User: The target is a bacterial DUF1330 domain-containing protein.

Target sequence: MPAYIVFMREKTLDPSELETYWEKVKGTLDGHQLKVLAAYGKHLTLEGPAVEGVVIAEFPTFAEASDWYESPAYQQAAQHRHNGAIYRGLIVEGL

Starting nanobody sequence: QVQLVESGGGLVQPGRSLRLSCAASGYTVENGSSAWYRQAPGKQRELVASIKLSGSLDYADSVKGRFTISRDNGKNTVYLQMNSLKPEDTAVYYCNVLAGLYWGQGTQVTVSS

Predicted complex (target, then binder):
Amino acid sequence: MPAYIVFMREKTLDPSELETYWEKVKGTLDGHQLKVLAAYGKHLTLEGPAVEGVVIAEFPTFAEASDWYESPAYQQAAQHRHNGAIYRGLIVEGL
Amino acid sequence: QVQLVESGGGLVQPGRSLRLSCAASGYTVENGSSAWYRQAPGKQRELVASIKLSGSLDYADSVKGRFTISRDNGKNTVYLQMNSLKPEDTAVYYCNVLAGLYWGQGTQVTVSS
């Protein structure tokens, strides 16, 4: 069954750290089978506090999504994401 | 899919102006950073101008005072106004977003007499 990582950017704290994250994250994707389904596309907040943008990525399995998120390369890049903004992130198994 | 489509390139004489456009679809330019790069034959791709998420602008020394990056969030488009063009500006110009995560296909600018 596929799995989805959803990142919602709730509040930017340090834009330059987000730019560093974007520079580094591309290299973490090589060797992983993923498809980006949304990358800060048009969105509308239906309920709850507004978000700035949403990323959705599809992985072949939950384990492969978790492997990417926990990979040393991604975690090194993710320090910049955590410094740069408040996100809500999760992995969900699909049908 | 995120798509970036550059337009506005062409052949012009030195001293003239061009305006490049980078129209985005599947991505909202307001929510990230955008940049223009260029690559001349046999050379490495180089940064020309950027507009950061903060709104800060940066320019290569070789284009300061001549080129202006801007964006129109309503049209979801990033622009590069190129004035006082020189033969040294001849290159394929690429836009990118999210610090190089997505790139357009490029538009040729040729400056020659």

Expert: All structures and outcomes discussed here are computed, and none is measured.

User: Numbering sequentially along each chain, what does Y102K do in the nanobody's CDR3, where Y102 rests against target A39?

Expert: Predicted affinity is far lower, and no reliable pose emerges. A charged, flexible lysine is probably a poor replacement for a ring covering a small nonpolar residue.

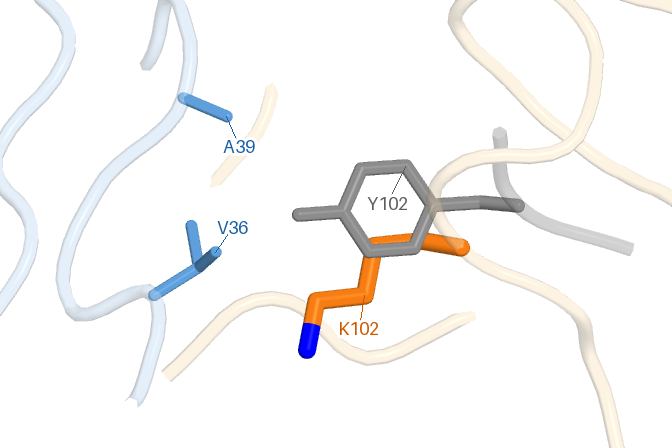
Y102K near target V36 and A39, with the old side chain gray, the new one orange and target residues blue. Only one of the repeated predictions is pictured each time, with dashes for its possible hydrogen bonds; the text counts only contacts that most of the models share.

User: What about S33E+L53I? In CDR1, S33 grazes target E19 and W22. In CDR2, L53 contacts target P15 and hydrogen-bonds to E19 through its backbone.

Expert: The pair underperforms in silico and has no dependable pose. A glutamate near target E19 could be repelled, but neither substitution is isolated.

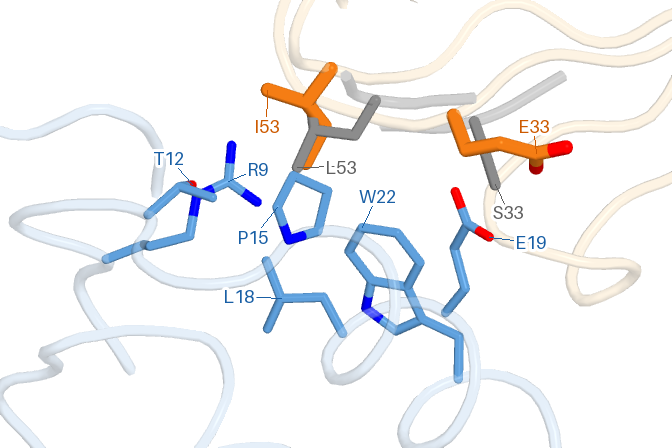
S33E+L53I with target P15, E19 and W22.

User: In CDR3, L101 lies against target V25 and K26. How does L101W fare?

Expert: It is predicted to stabilize the complex, giving the best design so far. W101 keeps both contacts, reaches target W22 and L29, and hydrogen-bonds to the W22 backbone. The broad indole likely covers more of this helix while supplying a donor that leucine lacks. Binder L53 loses its P15 and E19 contacts.

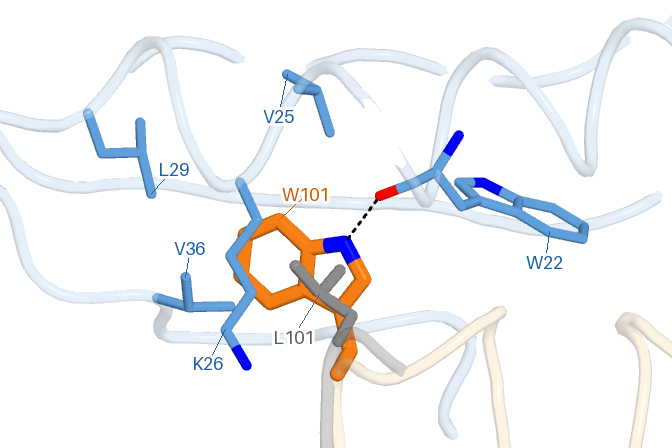
L101W with target W22, V25, K26 and L29.

User: Keeping W101, what happens with Y27W in CDR1? Y27 leans on target Y40.

Expert: The predicted effect is negative, with no trustworthy pose. The larger double ring may fit poorly beside this target loop.

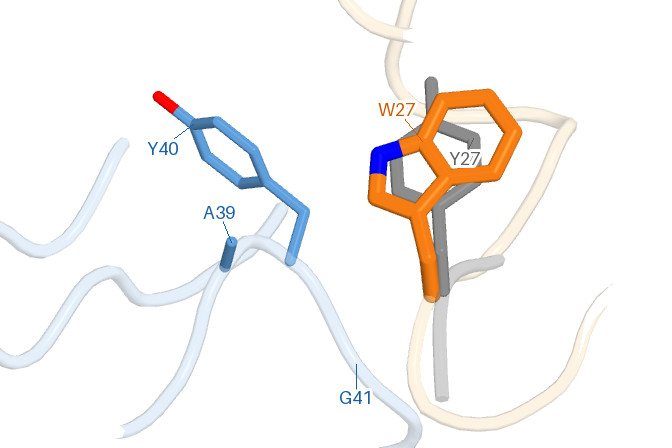
Y27W with target A39, Y40 and G41.

User: Binder G100 hydrogen-bonds to target K26 through its backbone. What does G100S do?

Expert: It is predicted to be harmless, though no improvement, so G100 stays. Serine keeps the same bond, which needs no particular side chain.

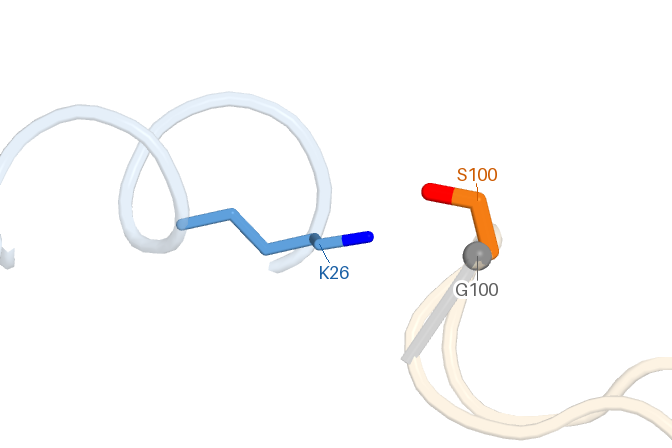
G100S with target K26.

User: How about T28E+A99F? Binder T28 shares a backbone-to-backbone hydrogen bond with target Y40, and A99 touches target W22 and E23.

Expert: Together they are predicted to destabilize the complex. E28 keeps the bond and meets target G41 and K42. F99 contacts E19 and E23 but not W22, which binder W101 also stops resting against, although L53 now reaches it. Phenylalanine may disturb the fit around W22, but the two effects cannot be separated.

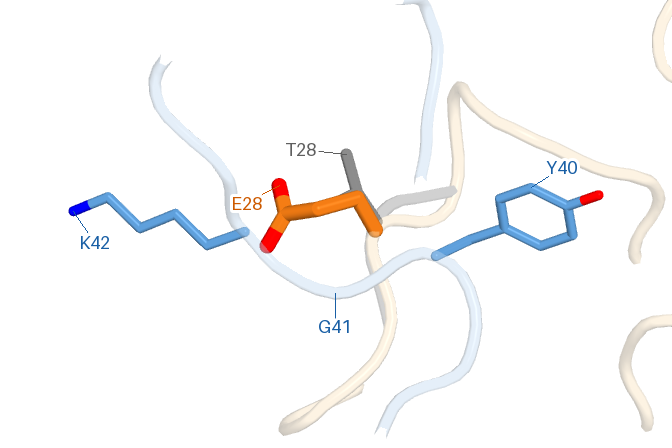
T28E with target Y40, G41 and K42.

User: Binder N31 touches target Y40, bonds to R9 through its own backbone, and bonds to the backbone of E52. What comes of N31P?

Expert: Predicted affinity is about the same, and N31 is retained. Proline only brushes R9, while binder L53 trades target T12 for P15, L18 and a backbone bond to E19. Those gains may offset the losses.

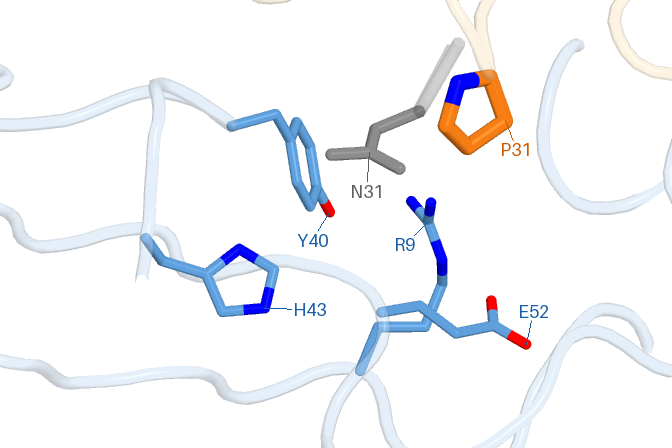
N31P with target R9, Y40 and E52.

User: In CDR3, L98 sits against target W22 and Y40. What is the effect of L98V?

Expert: This design underperforms badly in silico, and its placement is uncertain. The shorter valine probably cannot bridge the two aromatic residues.

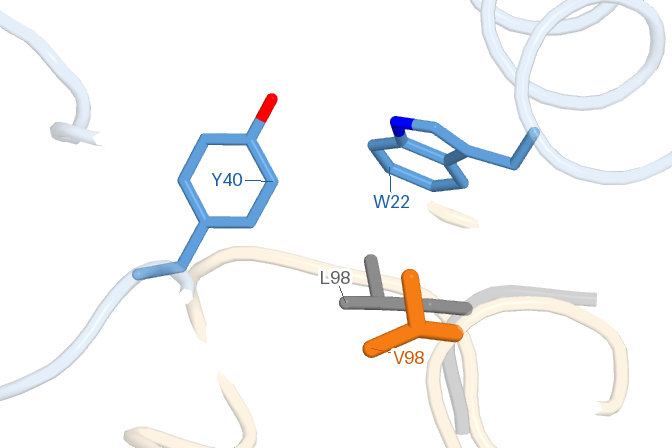
L98V with target W22 and Y40.

User: Binder G32 makes only faint contact with target R9 and W22. What about G32N?

Expert: It is predicted to be harmful. N32 gains a hydrogen bond to R9 and binder L53 makes new contacts, but binder N31 loses its bond to target E52. The loop may need glycine's small size or flexibility more than another bond.

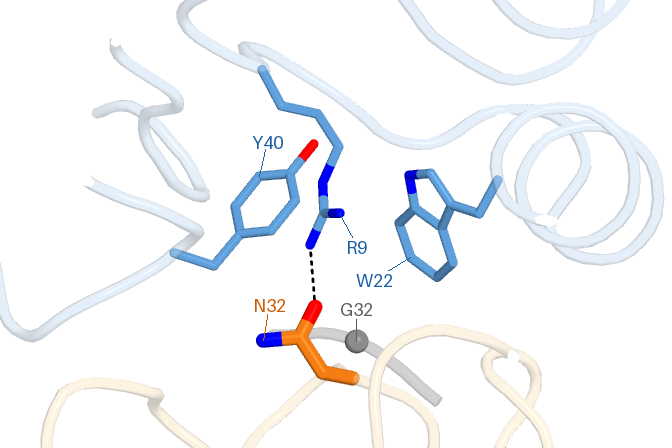
G32N with target R9, W22 and Y40.

User: And L53I+G100T? Binder L53 currently touches target T12, and G100 has its backbone bond to K26.

Expert: The predicted effect is strongly negative, and no convincing pose is found. Threonine branches close to the backbone and might strain a turn that accepts serine, but isoleucine could also be responsible.

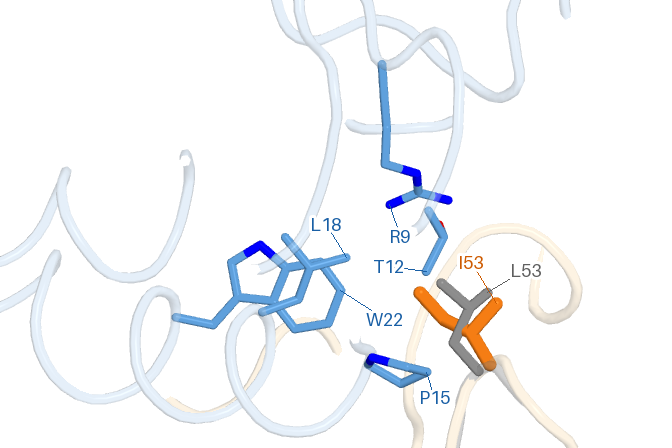
L53I with target R9, T12, P15 and L18.

User: Binder Y27 and L98 both contact target Y40, and L98 also meets W22. How does Y27W+L98F do?

Expert: Predicted affinity is lower, without a reliable pose. Y27W already underperforms alone, so this says little about phenylalanine at 98, except that it brings no rescue.

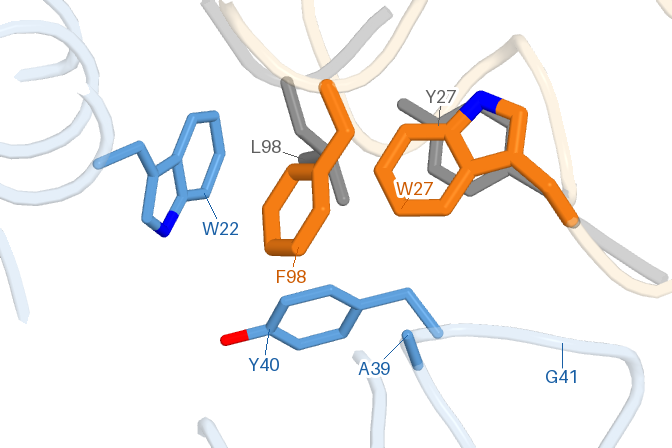
Y27W+L98F with target W22, A39, Y40 and G41.

User: What does T28W do to binder T28's backbone pairing with target Y40?

Expert: The predicted effect is neutral, so it is not carried forward. The pairing survives, and W28 spreads over target G41, K42 and H43, while binder N31 switches its bond from the E52 backbone to that of Y40. The position appears roomy, but extra contact brings no clear benefit.

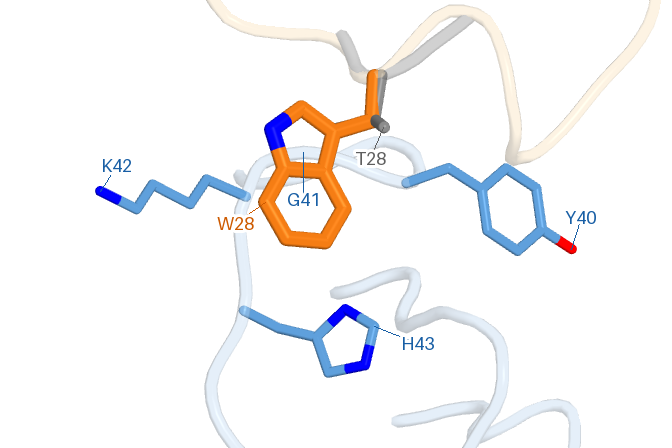
T28W with target Y40, G41, K42 and H43.

User: What about G32L, at the binder glycine that skims target R9 and W22?

Expert: It is predicted to destabilize the complex severely, leaving no credible pose. With both a polar and a nonpolar replacement faring worse, limited space or a need for glycine's backbone angles is the likely explanation.

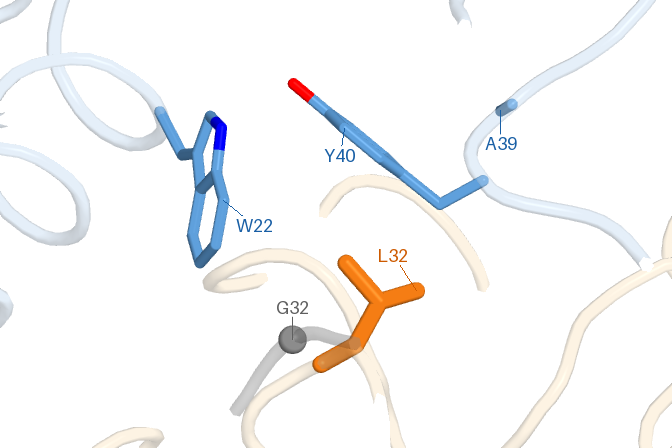
G32L with target W22, A39 and Y40.

User: How does L53V fare, with binder L53 lying against target T12?

Expert: It outperforms in silico and becomes the best design so far. V53 contacts target P15 instead, and binder K52 gains P15 and S16. The smaller side chain may let CDR2 settle against the start of the helix.

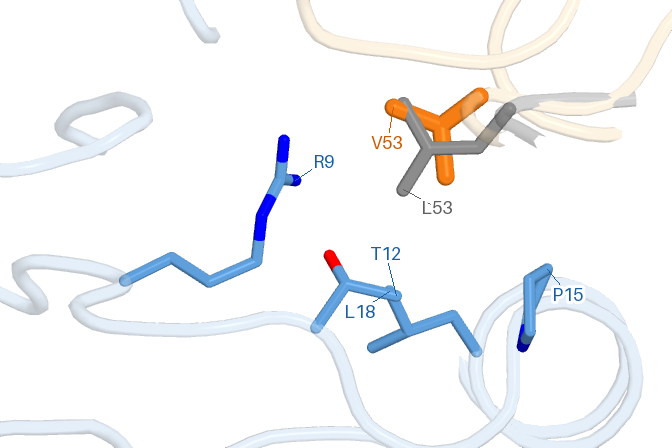
L53V with target T12, P15 and L18.

User: With V53 and W101 in place, what does L98G do? L98 still spans target W22 and Y40.

Expert: It is predicted to be very harmful, and the pose cannot be trusted. As with valine, the likely cause is lost nonpolar contact between the two rings.

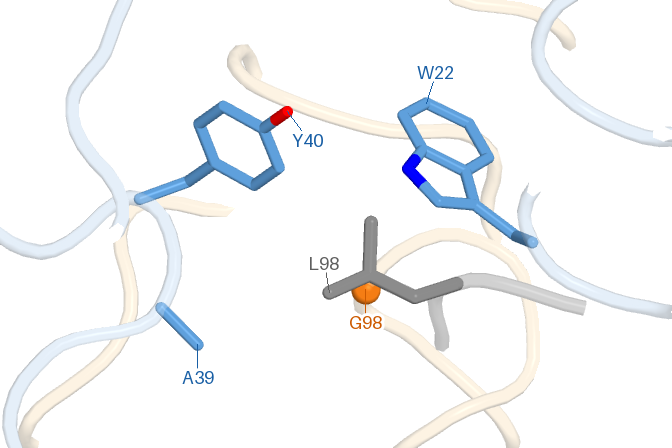
L98G laid onto the earlier design's pose, with target W22, A39 and Y40.

User: And N31L? Binder N31 bonds to target R9 through its backbone and to the backbone of E52.

Expert: Predicted affinity hardly moves, so N31 stays. Leucine keeps the R9 bond and touches Y40 and E52. Elsewhere, binder V53 gains target W22, while S33 loses E19 and K52 loses P15. As with proline, the asparagine side chain seems dispensable.

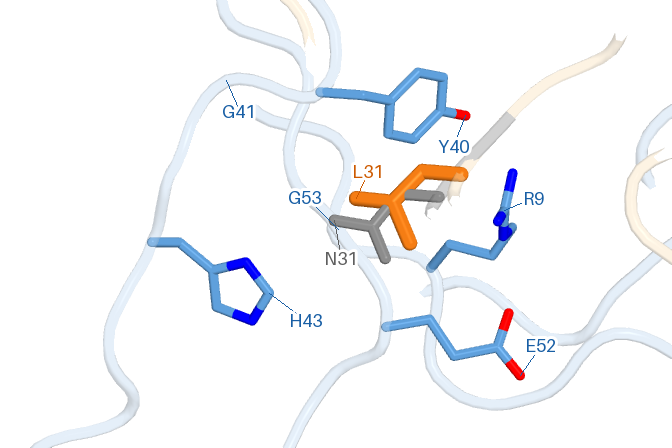
N31L with target R9, Y40 and E52.

User: Binder S33 now touches target E19 and hydrogen-bonds to it. What happens with S33R?

Expert: Predicted affinity drops sharply. R33 touches E19 without the hydrogen bond. Although binder N31 gains a bond to R9, K52 and V53 lose their hold on target P15, and K52 on S16. Arginine's bulk probably displaces CDR2 despite its complementary charge.

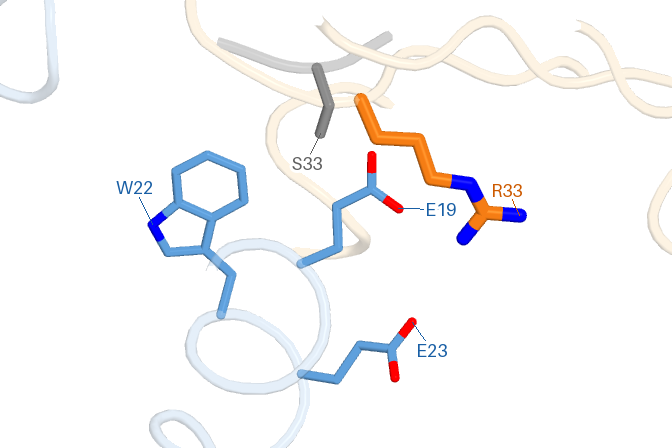
S33R with target E19, W22 and E23.

User: What about Y27F+T28K? Binder Y27 rests on target Y40, and T28 bonds to the backbones of Y40 and K42.

Expert: The pair is predicted to be helpful and becomes the best design so far. F27 keeps the Y40 contact, suggesting that the hydroxyl is unnecessary. K28 keeps the Y40 bond and lies along G41 and K42. Binder N31 exchanges its E52 bond for bonds to the Y40 and G41 backbones, and A99 gains E19, while V53 loses P15. CDR1 may sit better against the target loop, but neither substitution can take sole credit.

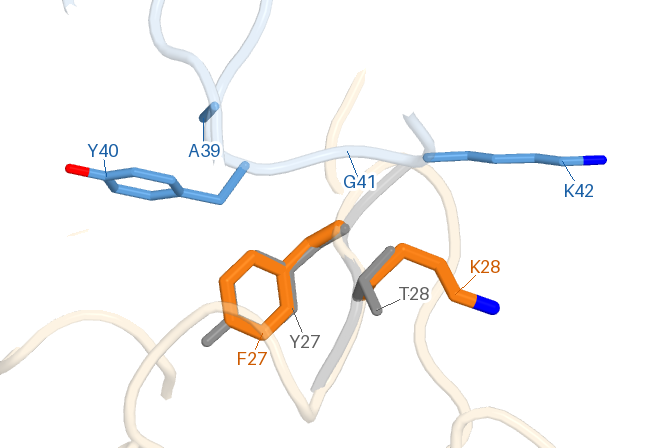
Y27F+T28K with target A39, Y40, G41 and K42.

User: Which design is best overall?

Expert: The one carrying Y27F+T28K+L53V+L101W. Its predicted affinity is far higher than the starting nanobody's, and its modelled interface is moderately confident.

Final sequence: QVQLVESGGGLVQPGRSLRLSCAASGFKVENGSSAWYRQAPGKQRELVASIKVSGSLDYADSVKGRFTISRDNGKNTVYLQMNSLKPEDTAVYYCNVLAGWYWGQGTQVTVSS

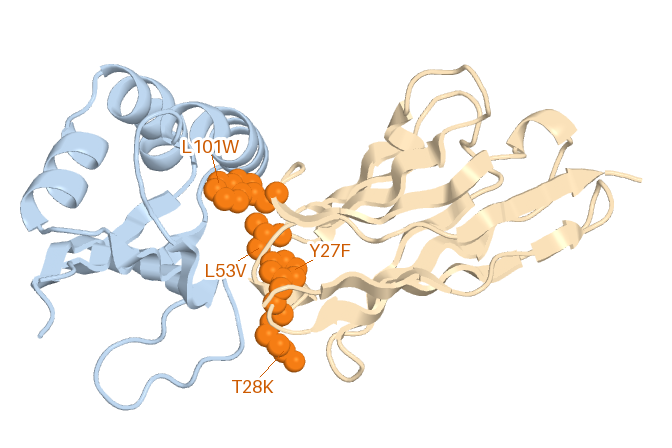
The whole final complex, with the target pale blue, the binder pale orange and side chains that differ from the start as orange spheres.

User: What does this target want from a binder?

Expert: The predictions favor nonpolar coverage of target W22, Y40 and the neighboring helix face. In CDR3, that means leucine at 98 bridging the two rings, tryptophan at 101 reaching V25, K26 and L29, and tyrosine at 102 over A39. In CDR1, they favor a single aromatic ring at 27 against Y40 and a backbone bond to Y40 from 28, where side chains can vary, as they can at 31.

Elsewhere they favor small residues: glycine at 32, serine at 33 beside target E19, valine at 53, and glycine or serine at 100. They disfavor shortening L98, lysine at 102, tryptophan at 27, and added bulk at 32 or 33, even when it offers a hydrogen bond or an opposite charge.